A methionine lies at the center of this site on Methanothermobacter thermautotrophicus large ribosomal subunit protein uL24, in a nonpolar patch bordered by arginines and lysines.

Target sequence: MSKQPRKQRKYIYEAPLHARRKMMSANLSRELREEYGRRSLPLRKGDKVEILRGDFRGHEGKVEKVDLKRYRVYVEGATIQKVDGTTVYFPLHPSNLRIVDLNLDDEKRIKILERKG

The starting design is a 67-residue minibinder with two helices: DEAVDDRFNGQRGALAEAFFAGLNRLEEELKATESDERRAAIMRAILDHVAYNLRRKAEIEEAGLHQ

Modelled complex:
């Protein structure tokens, strides 16, 4: 019975992980939507985003980290200072971000974008 | 216009929030469950949750393309 736990774990792991990645999408800027024919795209480290709401509204910065468990994104310069003086990233919601410049270091991403055009 | 675009962001955000919360809860329940029958039921619920929410995401994004 337990001789194939990897098979069950793999099946359960793969489907949710792909879904998490797809859900980690943010709207593209108008310029990017016109260029690539898409309204949104899954976020990647290195994408430049504009924060649309909250205390950081109007701030632009590169995505530093994407948290697929918590549905949170961390952006350069969007930080808060804790009581003990340390500085930490403010966790942002992808729905409050707009992608203004894409990280195209990954050829797989480039090919996905080219299939649309 | 911007009002329509803002509503779209809200819909996608709400969907994703609910998706992540539900998926995380089910995965924690699975980790805490040892009964084979209950684990199988939870695994089915996870896959149903994934399938449902991916379809909802596609529906929201398809509606946005017709602005």

That methionine is target M23, and binder residues A16, F19, F20 and K57 gather around it. Farther out, acidic binder side chains pair with the target's basic ones. All structures and outcomes here reflect how a prediction model sees the interface, and none comes from an experiment. Each variant is built on the best design so far, called the baseline, and compared with it. Changes always refer to binder residues.

## Variant 1: D6->Q + N53->Q

D6, in helix 1, forms a salt bridge with target R53, while N53, in helix 2, only grazes target M23. The variant ranks lower and is dropped. Q6 has little contact with target R53, and Q53 remains marginal. Losing the charge pair could matter, although new salt bridges appear elsewhere and neither change is tested alone.

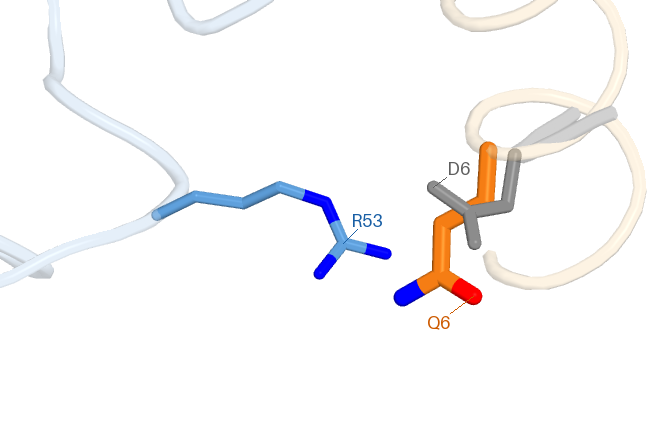
D6->Q is shown beside target R53, with the old side chain gray, the new one orange and the target blue. Dashes in these pictures mark polar contacts in a single prediction; the text goes by what most predictions agree on, which may be fewer bonds.

## Variant 2: F8->Y + L47->R

F8, in helix 1, brushes target R39, and L47, in helix 2, brushes target I12 and A15. The pair is predicted to be neutral, so the baseline stands. Y8 rests against target N27, R39 and S40 and hydrogen-bonds to that serine, while R47 finds no lasting partner. Added contacts do not necessarily improve a design.

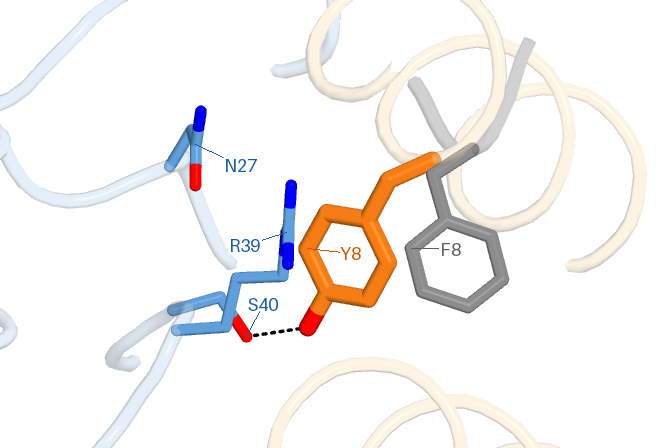
F8->Y is shown with target N27, R39 and S40.

## Variant 3: E27->D + M43->S

E27, in helix 1, forms salt bridges with target R20 and K69, and M43, in helix 2, lies against target I12. This variant ranks about level with the baseline and is not kept. The shorter D27 pairs only with target R20, and S43 still meets target I12. The bridge to target K69 therefore seems dispensable.

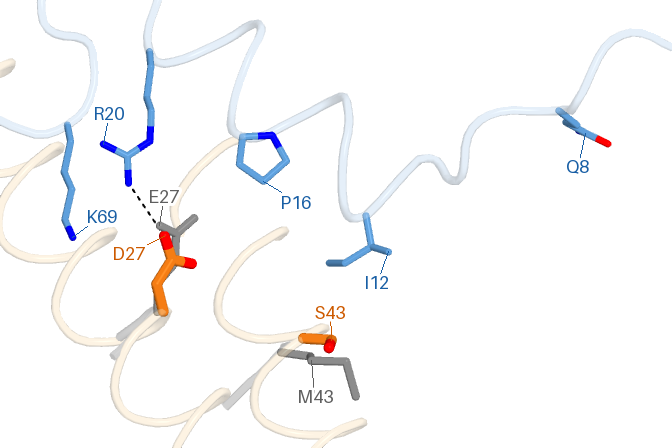
E27->D + M43->S is shown with target Q8, I12, P16, R20 and K69.

## Variant 4: D6->A + V50->I

D6 pairs with target R53, and V50, in helix 2, sits on target P16 and A19. The predicted effect is neutral, and neither change is retained. A6 gives up the salt bridge, while the larger I50 also reaches target A15. A loss and a gain may cancel, or both may be minor.

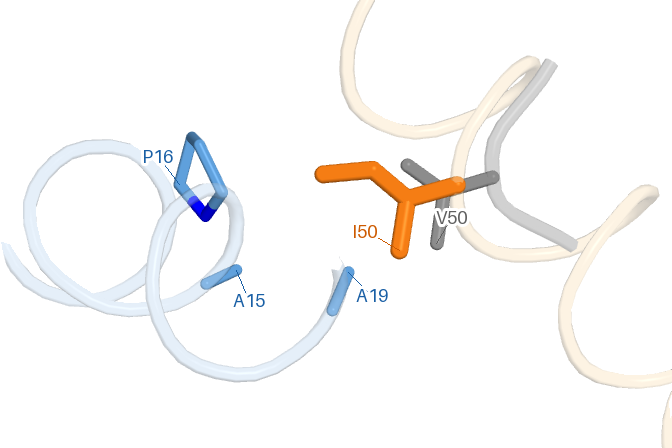
V50->I is shown with target A15, P16 and A19.

## Variant 5: E17->F + K57->Y

E17, in helix 1, hydrogen-bonds to target H93, and K57, in helix 2, lies along target K22 and M23. These changes are predicted to destabilize the complex greatly and are discarded. The model can no longer place the binder reliably, so new contacts cannot be interpreted. Rigid rings may fit poorly where flexible side chains sat, but either change could be responsible.

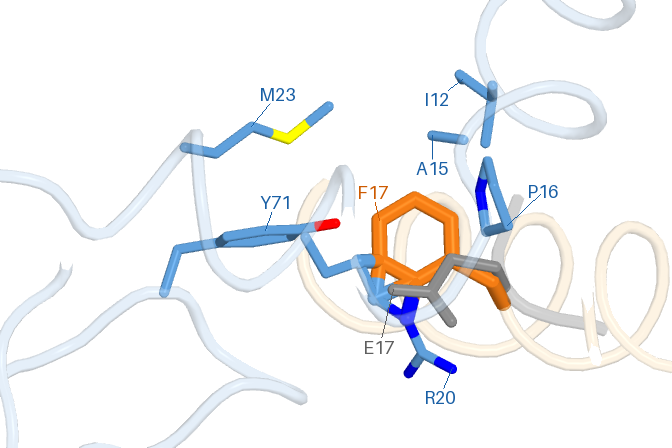
E17->F is shown with the old binder overlaid on the new pose, near target residues including R20, M23 and Y71.

## Variant 6: R12->D + A16->D

Both positions are in helix 1, where R12 hydrogen-bonds to target N27 and A16 tucks against target M23 and Y71. By the model, the variant is far less likely to bind, and the baseline holds. No dependable binding arrangement emerges. Although the target is basic, burying a carboxylate at position 16 is plausibly costly; the share due to D12 is unknown.

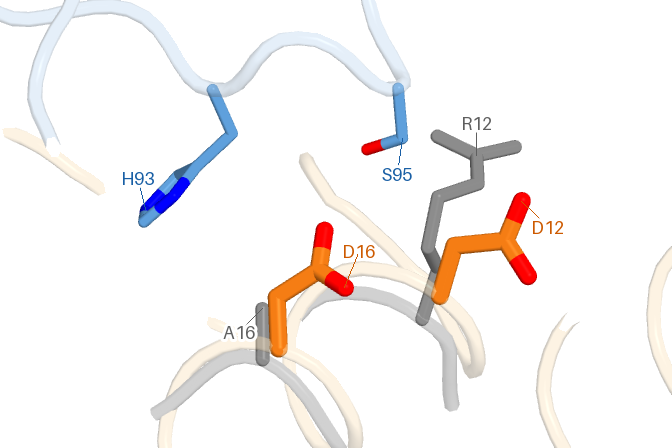
R12->D + A16->D is shown with target H93 and S95, the old binder superimposed on the new pose.

## Variant 7: E17->M + V50->I

E17 makes its hydrogen bond to target H93, and V50 touches target P16 and A19. The variant ranks slightly higher and becomes the baseline. M17 lies against target Y71 and H93, and I50 again extends to target A15. Broader nonpolar contact probably helps, since flexible methionine can mold itself to rings and isoleucine adds a carbon to valine. Neither change has been tested alone.

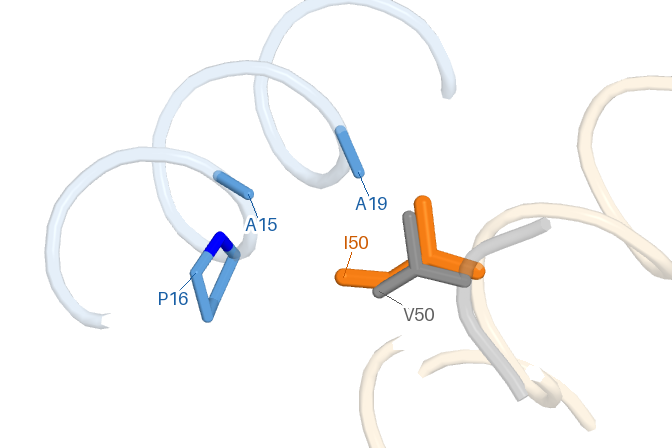
V50->I is shown beside target A15, P16 and A19.

## Variant 8: F20->E + R39->F

In the new baseline, F20 of helix 1 nestles among target R20, M23, M24, L68, K69 and Y71. The binder's R39, in helix 2, has no consistent partner. The changes are predicted to weaken binding sharply and are dropped. The binder's placement becomes uncertain, most likely because a charged group replaces a ring in a largely nonpolar pocket, though F39 may contribute.

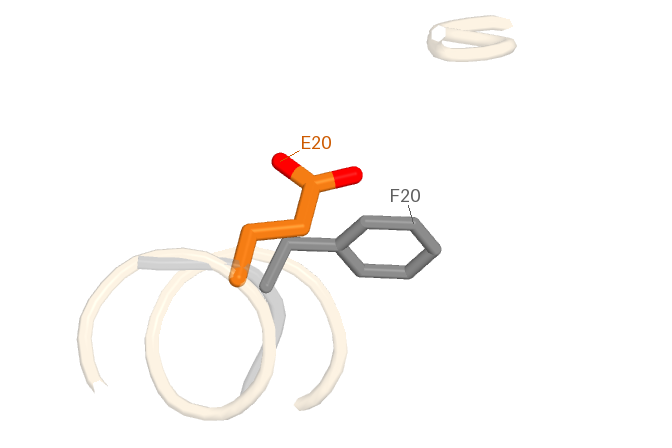
F20->E is shown with the old binder overlaid on the new pose.

## Variant 9: A16->Y + L54->M

A16 touches target Y71, and L54, in helix 2, touches target A19 and K22. This variant ranks far lower and is set aside. Y16 hydrogen-bonds to the backbone of target M23 and S25 and also meets target M24 and P94, while M54 adds target M23. However, binder M17 loses target Y71 and H93, and binder F20 loses target L68. The bulky tyrosine may make its contacts by displacing its neighbors.

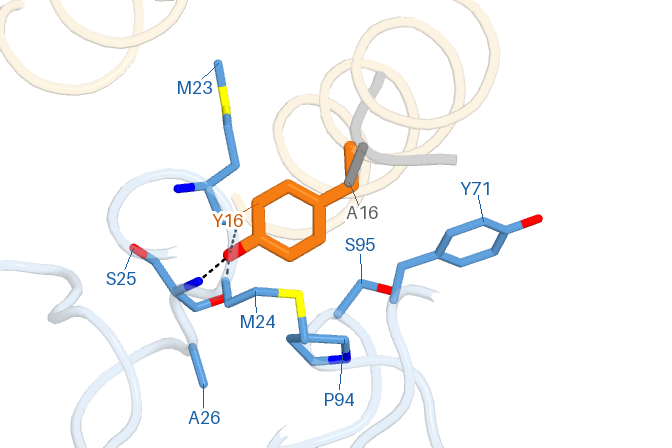
A16->Y is shown among target residues including M23, M24, S25, Y71 and P94.

## Variant 10: D6->W + I50->F

D6 has its salt bridge to target R53, and I50 covers target A15, P16 and A19. The pair is predicted to be strongly deleterious, leaving the baseline in place. W6 leans on target R53 without a charge pair. F50 keeps the same partners, but binder L23 loses target P16. A ring at position 50 may be too large for this spot, though its effect cannot be separated from that of W6.

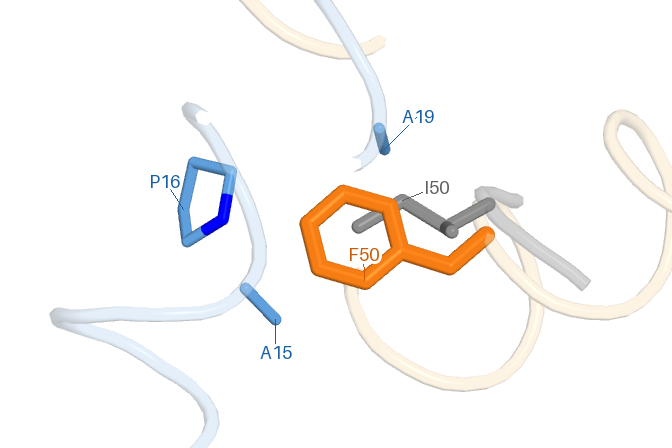
I50->F is shown with target A15, P16 and A19.

## Variant 11: R12->Y + F19->L

R12 hydrogen-bonds to target N27, and F19, in helix 1, spans target A19, R20 and M23. The model finds binding much less likely, so neither change is kept. It offers no trustworthy placement to inspect. Leucine may cover the central patch less well than phenylalanine, or tyrosine may fit poorly at position 12.

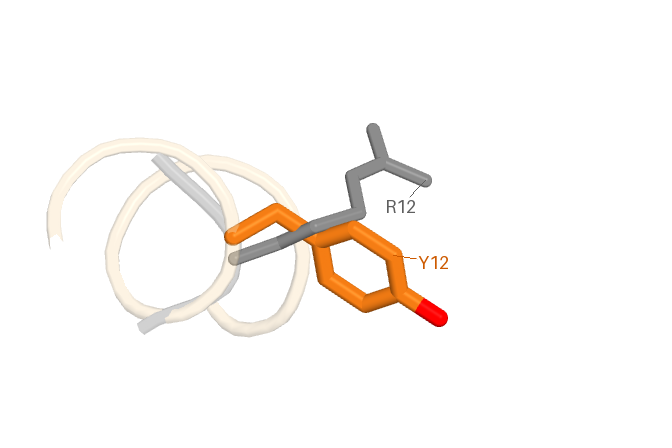
R12->Y is shown with the old binder superimposed on the new pose.

## Variant 12: F20->D + N53->Y

F20 fills the pocket that includes target M23, M24, L68 and Y71, whereas N53 only skims target M23. The variant is predicted to destabilize the complex severely and is discarded. Again the binder has no well-defined position. Both variants with an acid at position 20 fare alike, suggesting that the pocket needs a nonpolar occupant, although each carries a second change.

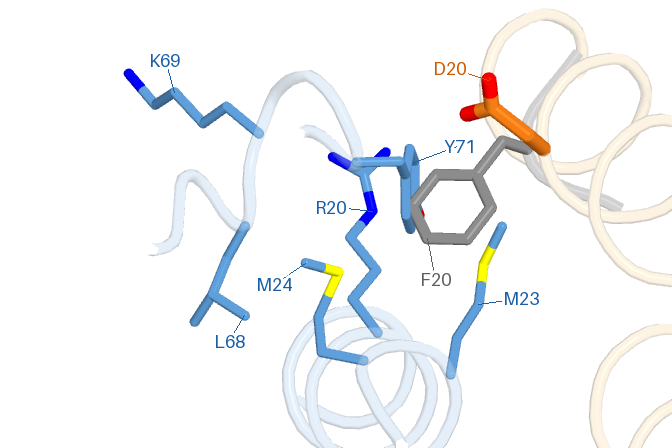
F20->D is shown with target R20, M23, M24, L68, K69 and Y71.

## Variant 13: A16->W + N53->G

A16 sits against target Y71, and N53 is at the fringe of target M23. The result ranks far lower, and the baseline stays. W16 contacts target M23 and Y71, but binder M17 loses target H93, binder F19 loses target R20, and binder D6 loses its salt bridge. Binder R12 also approaches the like-charged target R39. Crowding at position 16 is again plausible, and glycine may loosen helix 2.

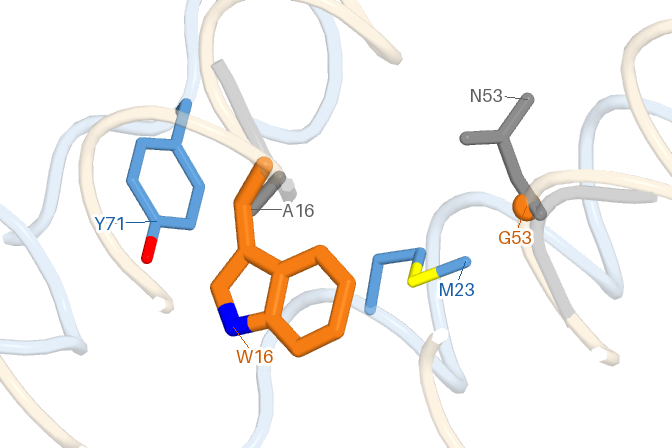
A16->W + N53->G is shown with target M23 and Y71.

## Variant 14: E28->D + G64->F

E28, in helix 1, makes glancing contact with target K69, as does G64, at the end of helix 2, with target R39. The changes are predicted to strengthen binding, and both enter the baseline. D28 has no regular partner, while the backbone of F64 hydrogen-bonds to target R39. Binder F8 now settles on target N27 and S40, and binder R12 bonds to the backbone of target S25. This end of the interface may be better seated, but a backbone bond does not itself explain a preference for phenylalanine.

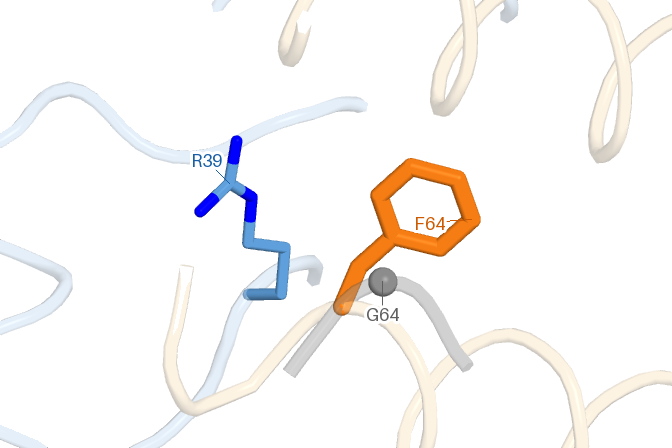
G64->F is shown beside target R39.

## Variant 15: A21->P + A58->D

Neither A21, in helix 1, nor A58, in helix 2, has sustained contact with the target. The pair is predicted to be neutral and is not carried forward. Both new residues also stay off the interface. Elsewhere, binder F8 loses its contacts while binder E2, L54 and K57 gain some, perhaps in compensation. Proline usually strains a helix, so this tolerance should not be generalized.

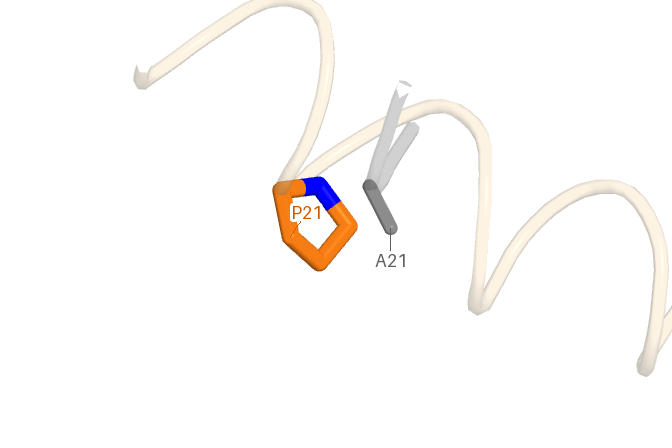
A21->P is shown in close-up.

## Variant 16: R12->M + D36->S

R12 now hydrogen-bonds to the backbone of target S25 and rests on target A26, while D36, in helix 2, has no stable contact. The variant is predicted to be slightly beneficial and becomes the baseline. M12 only grazes target S40 and Y71, and S36 remains unengaged, so their own contacts do not explain the gain. Binder K57 gains contact with target K22 and a hydrogen bond to target S25, and binder F64 packs against target R39. Removing a positive charge near a basic surface may also help.

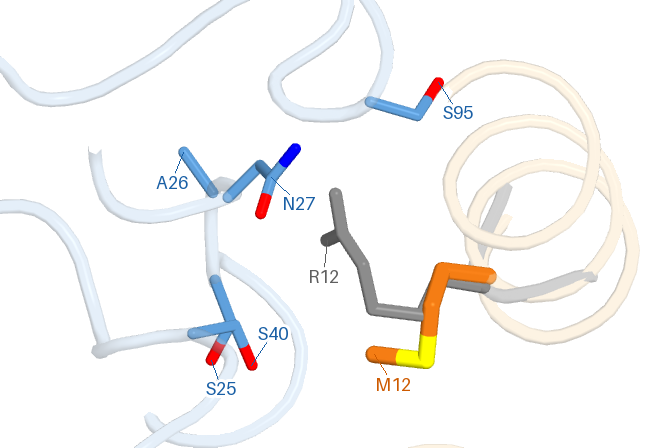
R12->M is shown with target S25, A26, N27, S40 and S95.

## Variant 17: K57->H + L65->A

K57 lies along target K22 and M23 and bonds to target S25, while L65, near the binder's C-terminus, covers target R38 and R39. The variant ranks about the same and is not adopted. H57 keeps the packing without the hydrogen bond, and A65 loses touch with the target. The lost interactions seem either minor or offset by gains elsewhere, such as a hydrogen bond from binder N9 to target N27.

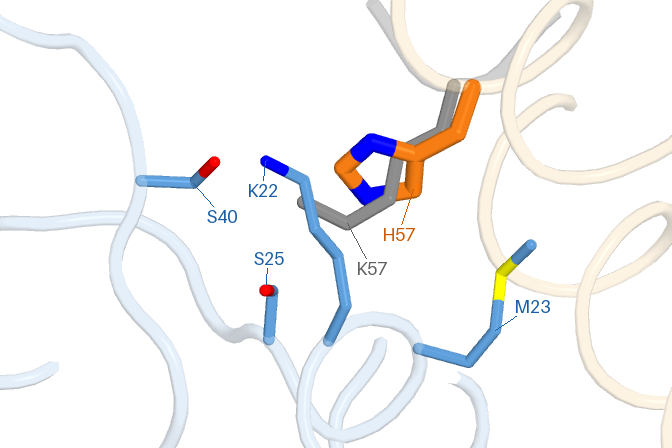
K57->H is shown with target K22, M23, S25 and S40.

## The resulting design

The best design is variant 16, which carries R12->M + E17->M + E28->D + D36->S + V50->I + G64->F. It ranks far higher than the start, and the model is confident in its interface.

Final sequence: DEAVDDRFNGQMGALAMAFFAGLNRLEDELKATESSERRAAIMRAILDHIAYNLRRKAEIEEAFLHQ

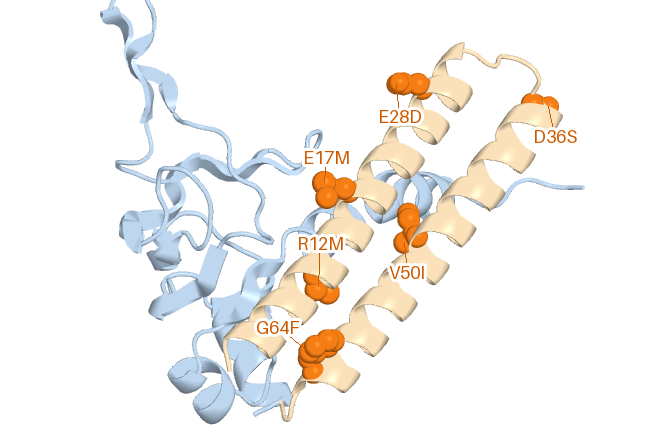
The final complex is shown with the target pale blue, the binder pale orange and the side chains that differ from the start as orange spheres.

## What this target wants

The predictions favor a nonpolar core on helix 1, with F20 in the pocket formed by target R20, M23, M24, L68 and Y71, F19 and L23 alongside, and a small alanine at position 16. Methionine at 17 suits target Y71 and H93, and a branched aliphatic residue such as isoleucine at 50 suits target A15, P16 and A19.

Around this core, the favored design meets the target's arginines with acids: binder D5 pairs with target R33, R39 and R98, binder D6 with target R53, and binder E27 with target R20. Binder N24 and E61 add hydrogen bonds, and binder F8, F64 and L65 cover the region around target R39. The periphery appears more forgiving, tolerating Y8, D27, S43, H57 and A65 in the binder.

Because the changes come in pairs, advice on single positions is an inference. The predictions argue most consistently against acids at position 20 and against bulky or acidic residues at 16. More tentatively, they disfavor shrinking F19 or placing phenylalanine at 17 or 50, tyrosine at 12 or 57, or tryptophan at 6.